# Shaping a minibinder against mouse apolipoprotein M

The surface that the binder covered on mouse apolipoprotein M had two parts: a pair of strands joined by a short loop, and a neighbouring helical turn with a proline just beyond it. Together they offered hydrophobic side chains and exposed backbone, bordered by charged groups.

Target sequence: MFHQVWAALLSLYGLLFNSMNQCPEHSQLTALGMDDTETPEPHLGLWYFIAGAASTTEELATFDPVDNIVFNMAAGSAPRQLQLRATIRTKSGVCVPRKWTYRLTEGKGNMELRTEGRPDMKTDLFSSSCPGGIMLKETGQGYQRFLLYNRSPHPPEKCVEEFQSLTSCLDFKAFLVTPRNQEACPLSSK

Starting binder, 74 residues: MSRLPEIEEGLKDISEDAFEKWIQFESLYLKAYKSGNEEAEKKIREAFRKFLKEDLGFSDENVEEFFRRLRGER

Predicted starting complex, target first:
């Protein structure tokens, strides 16, 4: 009796589990790889922060004061080094410049950015179905979050909806879209 | 005349630790302000003011303009 009931329950849960885990967005999560023939050049230049997703709202709280972020990704002075120069426009209207250096490393078939001086931080790059889009997965001490970036500061609303659908399906149910109500800050290095 | 350039100069080249504290303060303040929790807003504002003045060197006038902008007042 107990074995037969347990076996029937496992069969039912297996069918339900398979149905619940067949998200169409899973086939669209493609890590960007870097082999010997590929370079970071397609990813250089200006990007705008659009949206973030995480398991909890606390993991997105650092974006609460943000209206918009523009940044420039450029080749660094060393091989496989990237320099990010970002300028944050806060809701107070203040421009705050930030910069940091990444090293490009190859993970398990993907391109990883390792922040110099922060060994606890890893950033994985993923393709986006949205034109001009890219997704980043940040992993730090005690958190993970997906970030959507675009070459345009105002991508089609469908891009944000697709990103939210994908990340929600992956159980990243906390979601934030930047207001982008103010002009992007000027980038002095241009 | 606008004090925004002086405020931005005070944020230029701040340490990562100071930047993280500033972002945390701004996030806490905005939550309290938007929720209408006047007691929390006041407590956070006073702590944030102290940080801006003592750690970042803001003048009293720059602190007041910063908070007006943060509340959406021009």
């Amino acid at each position: 009796m107990f074995h037969q009931v347990w076996a029937a329950l496992l069969s039912l849960y297996g069918l339900l589990f398979n149905s619940m885990n067949q998200c169409p967005e899973h086939s669209q999560l493609t890590a960007l790889g870097m082999d010997d023939t590929e370079t970071p050049e397609p990813h250089l230049g200006l990007w705008y922060f659009i949206a973030g997703a995480a398991s909890t709202t606390e993991e997105l709280a650092t974006f609460d004061p943000v209206d918009n972020i523009v940044f420039n990704m450029a080749a660094g002075s060393a091989p496989r080094q990237l320099q990010l120069r970002a300028t944050i426009r806060t809701k107070s209207g203040v421009c705050v410049p930030r910069k940091w250096t990444y090293r490009l490393t190859e993970g398990k078939g993907n391109m990883e950015l390792r922040t110099e001086g922060r060994p606890d931080m890893k950033t994985d790059l993923f393709s986006s179905s949205c034109p001009g889009g890219i997704m980043l997965k940040e992993t730090g001490q005690g958190y993970q979050r997906f970030l959507l970036y675009n070459r345009s500061p105002h991508p089609p609303e469908k891009c944000v909806e697709e990103f939210q659908s994908l990340t929600s399906c992956l159980d990243f149910k906390a979601f934030l879209v930047t207001p982008r109500n103010q002009e992007a800050c000027p980038l002095s290095s241009k | 005349m606008s004090r925004l350039p002086e405020i931005e100069e005070g944020l230029k080249d701040i340490s990562e630790d100071a930047f993280e504290k500033w972002i945390q303060f701004e996030s806490l303040y905005l939550k309290a302000y938007k929720s209408g929790n006047e007691e929390a807003e006041k407590k956070i504002r006073e702590a944030f003011r102290k940080f801006l003045k003592e750690d970042l060197g803001f003048s009293d006038e720059n602190v007041e303009e910063f908070f007006r902008r943060l509340r959406g007042e021009r």

The structures and binding effects described here, however plausible, were computed predictions rather than measurements. Each round made one or two substitutions in the template, meaning the best design up to that point.

## Helix 1 and the N-terminal loop

Predicted binding improved slightly after K34E, in round 1. The binder's Lys34, in helix 1, had been close to target Lys91, so removing its positive charge probably relieved some repulsion. Glu34 made no lasting contact of its own. This variant became the template.

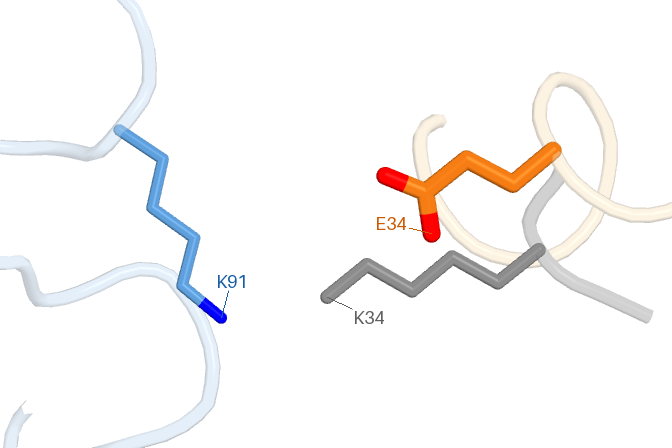
K34E beside target Lys91, with the old side chain in gray, the new one in orange and the target in blue. Dashes in these pictures mark polar contacts in a single prediction; a bond that most other predictions lack is treated as absent in the text.

According to the structural model, E8V+S27I greatly decreased binding in round 2, and it was discarded. In the template, loop residue Glu8 hydrogen-bonded to the backbone of target Cys95, and Ser27 in helix 1 to target Asp64. Valine and isoleucine side chains cannot form such bonds, a plausible cause, but the variant could not be placed reliably and neither substitution was tested alone.

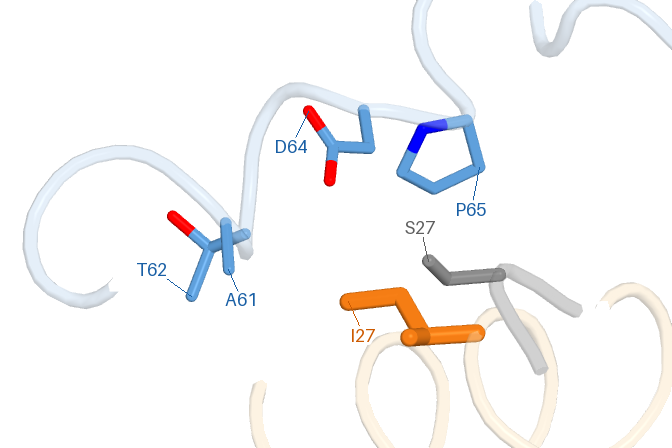
S27I with target Ala61, Thr62, Asp64 and Pro65.

Once E8N+I23M was introduced in round 3, the design was predicted to bind slightly more tightly, and both substitutions were kept. The binder's Asn8 preserved the hydrogen bond to target Cys95. Its Met23 lay against target Pro65, whereas Ile23 had also reached target Thr62, and its Trp22 lost contact with target Thr90 and Val96. These contacts did not explain the small gain.

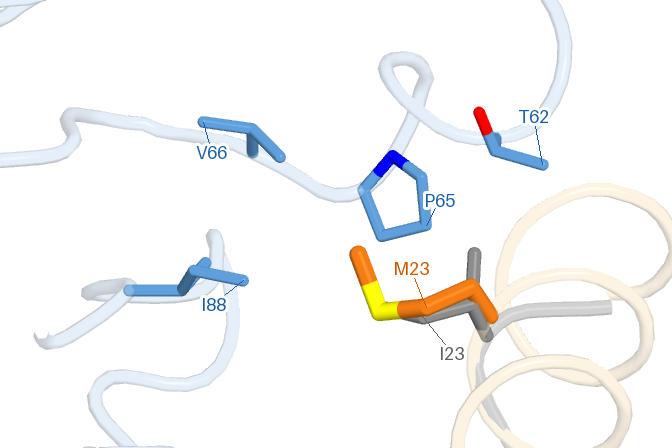
I23M with target Thr62, Pro65, Val66 and Ile88.

Round 4 assessed F19D+E26Y, which was modelled as binding far less strongly than the template and was dropped. Binder Phe19 had nestled among target Ile88, Val96 and Arg98, while binder Glu26 rested on target Pro65. No dependable complex emerged. Putting a small, charged aspartate on a largely hydrophobic patch was probably costly, although the bulky tyrosine may have contributed.

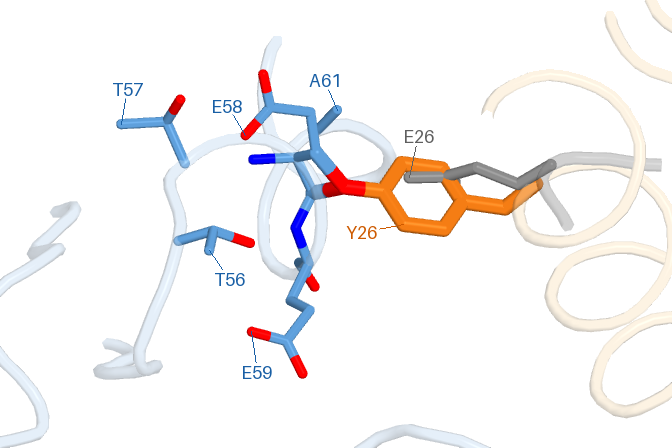
E26Y with target Thr56, Thr57, Glu58, Glu59 and Ala61, with the old binder laid onto the new pose.

For N8Q+I14P, in round 5, the model expected binding to fall, so the template stayed. Both loop positions kept their hydrogen bonds, to target Cys95 and Arg98 respectively, and binder Pro14 added contact with target Pro97. However, the binder shifted. Its N-terminal residues gained contacts, while its Ile7, Glu26 and Ser27 lost their hold on target Val94, Pro65 and Asp64. The local gains apparently did not repay those losses.

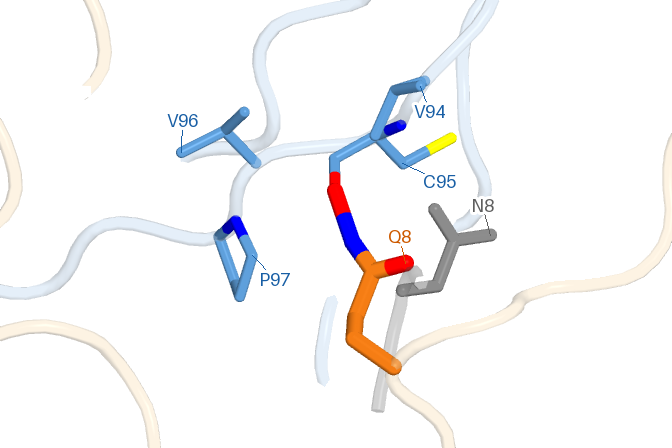
N8Q with target Val94, Cys95, Val96 and Pro97.

## Helix 1 between the target's strands and helical turn

Computed binding improved after G10P+W22F, and this round 6 variant became the template. Binder Trp22 had been touching target Val94, whereas the smaller Phe22 met target Val96, as did binder Leu11. The binder's Glu26 also gained a hydrogen bond to target Thr90. Position 10 had no persistent contact before or after, though proline may have stiffened the loop. Either substitution could have supplied the benefit.

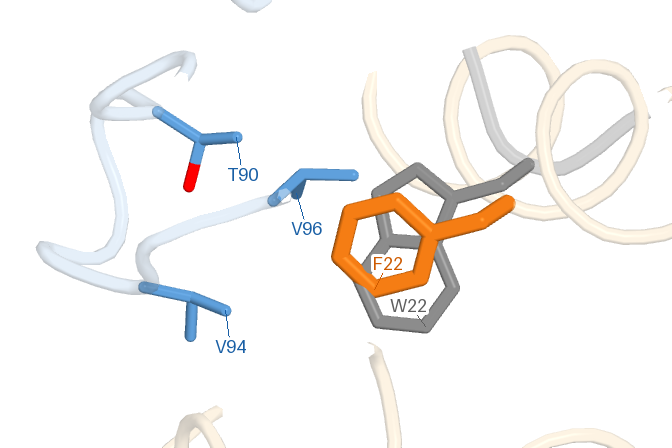
W22F with target Thr90, Val94 and Val96.

In round 7, the model indicated that M23L sharply decreased binding, and methionine was retained. Binder Met23 had lain against target Pro65, but with leucine no bound arrangement was convincing. Both residues are hydrophobic, and isoleucine had been tolerated in earlier templates, so the site seemed sensitive to exact shape. Methionine's flexible chain may have fitted where leucine's forked tip could not.

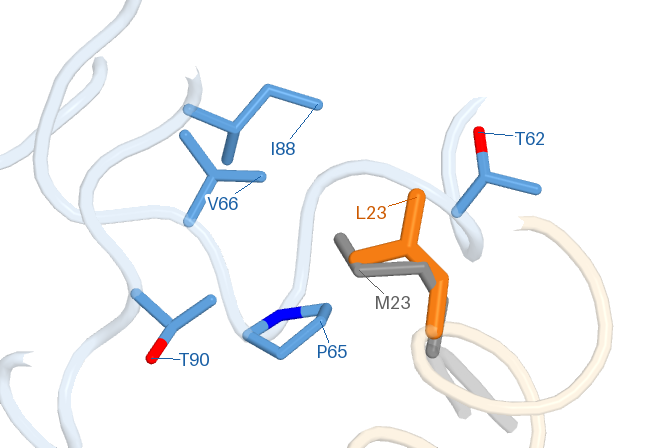
M23L with target Thr62, Pro65, Val66, Ile88 and Thr90.

With K12Q+S27R in round 8, the design became neither a tighter nor a weaker binder in the prediction, and the template stood. Binder Arg27 replaced serine's hydrogen bond to target Asp64 with a salt bridge and also touched target Ala61 and Pro65. Binder Gln12 gave up lysine's glancing contact with target Pro97. Elsewhere, binder Asn8 switched its hydrogen bond from target Cys95 to Arg89, and binder Asp13 lost its salt bridge to target Lys99. Gains and losses appeared to cancel.

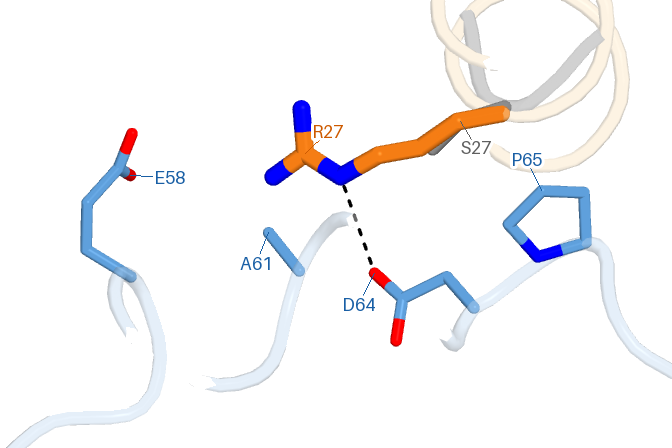
S27R with target Glu58, Ala61, Asp64 and Pro65.

## The C-terminal region and helix 1

The R74Q variant of round 9 probably bound less strongly than the template, going by the model, and was set aside. Neither residue at the binder's last position engaged the target consistently. Some contacts disappeared elsewhere, including binder Asp13 with target Lys99 and binder Phe22 with target Val96, but no direct contact explained why.

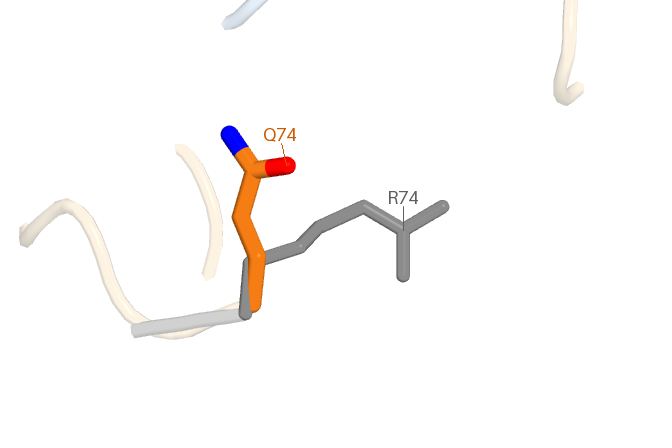
R74Q, with no target residue close enough to be drawn.

For E16F+R69Q, in round 10, binding was expected to fall steeply, and the pair was rejected. Binder Glu16, in helix 1, had formed a salt bridge with target Arg98, and binder Arg69, in helix 3, had leaned on target Ser92. The variant's placement was too uncertain to interpret. Phenylalanine cannot supply the charge pairing, which suggested one cause without clearing the other substitution.

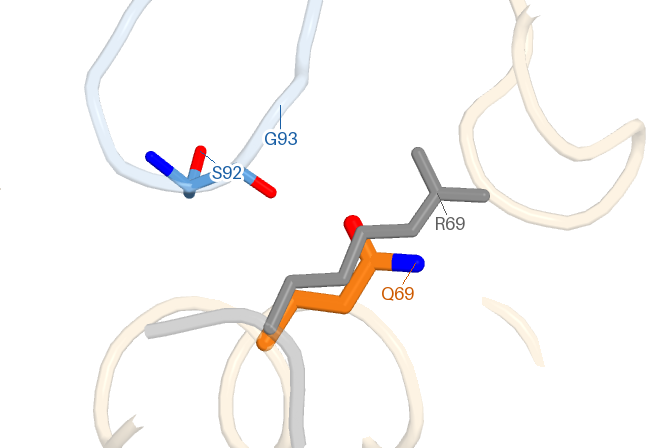
R69Q with target Ser92 and Gly93.

Predicted binding was greatly reduced after M23V+R69T in round 11, leaving the template unchanged. No reliable complex was found. The shorter, branched side chains may have failed to reach target Pro65 and Ser92 as the binder's Met23 and Arg69 had. This agreed with the sensitivity seen at position 23, though it did not isolate it.

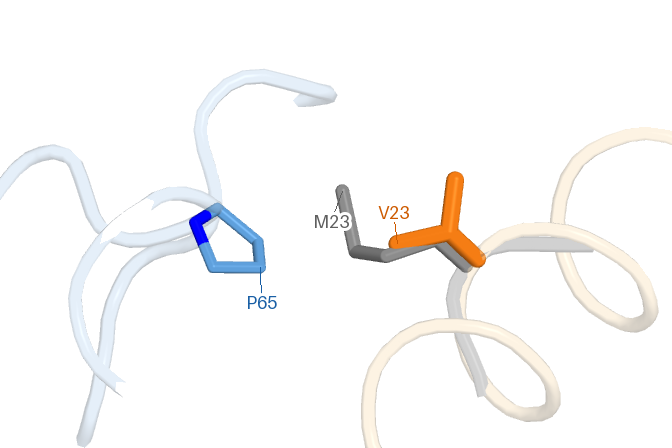
M23V with target Pro65, with the old binder laid onto the new pose.

## Along the target's strands and their connecting loop

According to the model, N8V+L30Y decreased binding in round 12, and it was not kept. Binder Tyr30 touched target Lys91, as leucine had. Binder Val8 still contacted target Cys95 but could not hydrogen-bond to its backbone, and the binder's Asp13 and Ile14 lost their polar links to target Lys99 and Arg98. A loosened loop was a reasonable, though unproven, explanation.

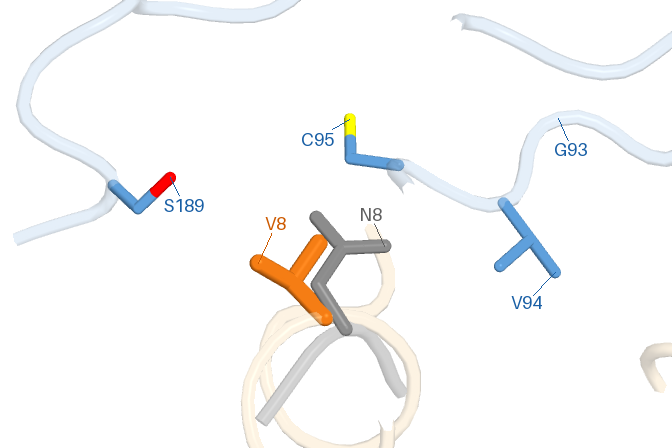
N8V with target Gly93, Val94, Cys95 and Ser189.

Once N8Y+F19E was introduced in round 13, the design became a far weaker binder in the model and was discarded. It had no trustworthy bound position. The pair removed both the small amide that bonded to target Cys95 and the ring that covered target Ile88, Val96 and Arg98. As in round 4, an acid at binder position 19 was suspect, but again it came with a second substitution.

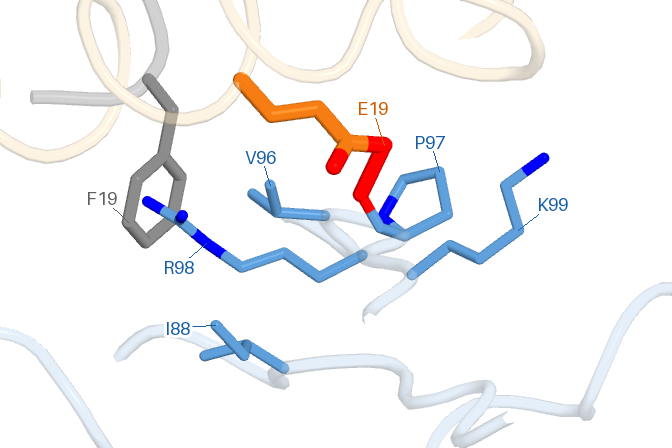
F19E with target Ile88, Val96, Pro97, Arg98 and Lys99.

Round 14 assessed L30R+L70I, which was predicted to bind more strongly than the template and replaced it. The binder's Arg30 lay against target Lys91 and its Ile70, in helix 3, against target Ser92, just as the two leucines had. Binder Leu11 lost contact with target Val96. Nothing in these contacts accounted for the gain or showed which substitution produced it.

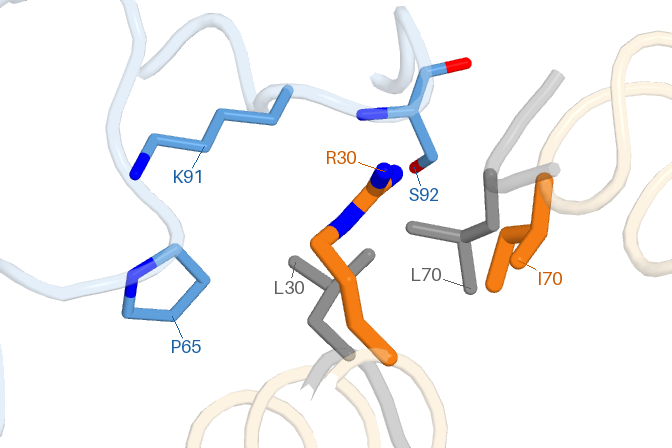
L30R+L70I with target Pro65, Lys91 and Ser92.

## The edges of the interface

For E20M, in round 15, the model expected binding to rise, and the substitution was carried forward. Binder Glu20, in helix 1, had lacked a stable partner, whereas Met20 reached target Thr62, plausibly extending the hydrophobic contact area. Salt bridges also appeared from binder Glu6 to target Arg89 and from binder Arg30 to target Asp64, although Arg30 now approached the like charge of target Lys91.

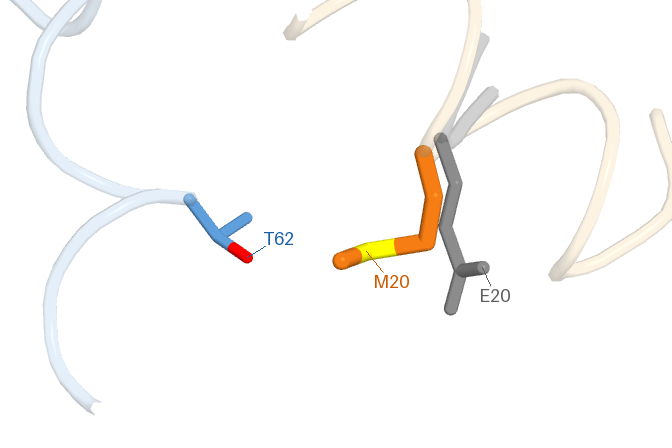
E20M with target Thr62.

Modelled binding was reduced after S15E in round 16, so serine stayed. Both residues at this loop position only grazed target Arg98, and the added negative charge formed no salt bridge with it. Despite some new contacts elsewhere, binder Glu6 lost its bridge to target Arg89 and binder Glu26 its bond to the backbone of target Ser92, suggesting an indirect cost.

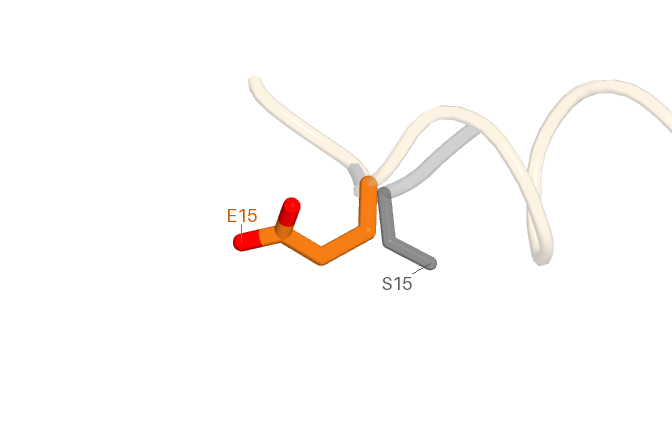
S15E, with no target residue near enough to be drawn.

In round 17, I70Q left predicted binding about the same, and isoleucine was retained. Binder Gln70 still touched target Ser92, so this contact seemed not to require a hydrophobic side chain. The binder's Glu6 lost its salt bridge and its Glu26 lost hydrogen bonds with no evident penalty, which cautioned against blaming the similar losses in round 16.

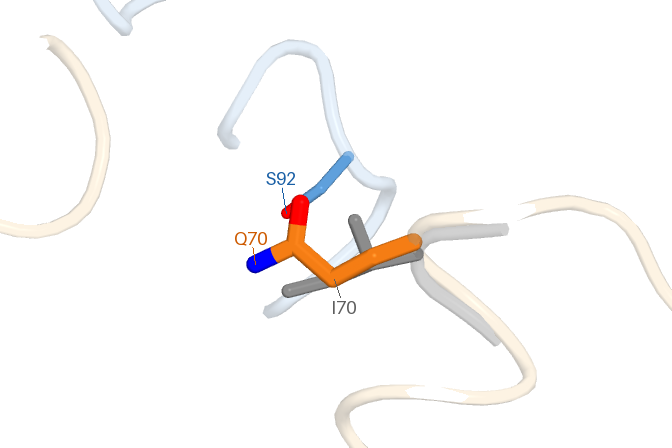
I70Q with target Ser92.

## The whole interface

The best design overall came from round 15 and carried E8N+G10P+E20M+W22F+I23M+L30R+K34E+L70I. It was predicted to bind far better than the starting design, with moderate confidence in the modelled interface.

Final binder: MSRLPEINEPLKDISEDAFMKFMQFESLYRKAYESGNEEAEKKIREAFRKFLKEDLGFSDENVEEFFRRIRGER

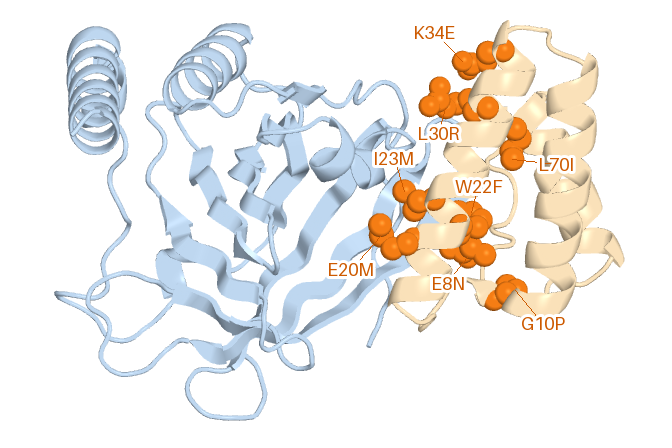
The final complex, with the target in pale blue, the binder in pale orange and the side chains that differ from the start as orange spheres.

The predictions favored a hydrophobic face on binder helix 1: Phe19 over target Ile88, Val96 and Arg98, Phe22 on target Val96, Met20 on target Thr62 and Met23 on target Pro65. From binder helix 3, Phe66 covered target Val94, while position 70 accepted isoleucine or glutamine against target Ser92.

Around that face, they favored matched polar groups. The binder's Asn8 bonded to the backbone of target Cys95, its Glu26 to target Thr90 and Ser92, and its Ser27 and Arg30 to target Asp64. Its acidic Asp13 and Glu16 paired with target Lys99 and Arg98.

They disfavored leucine at binder position 23, glutamate at 15, probably glutamine at 74 and, slightly, lysine at 34. Paired substitutions gave less specific warnings against acids at 19, hydrophobic residues at 8, and replacing binder Glu16 or Arg69.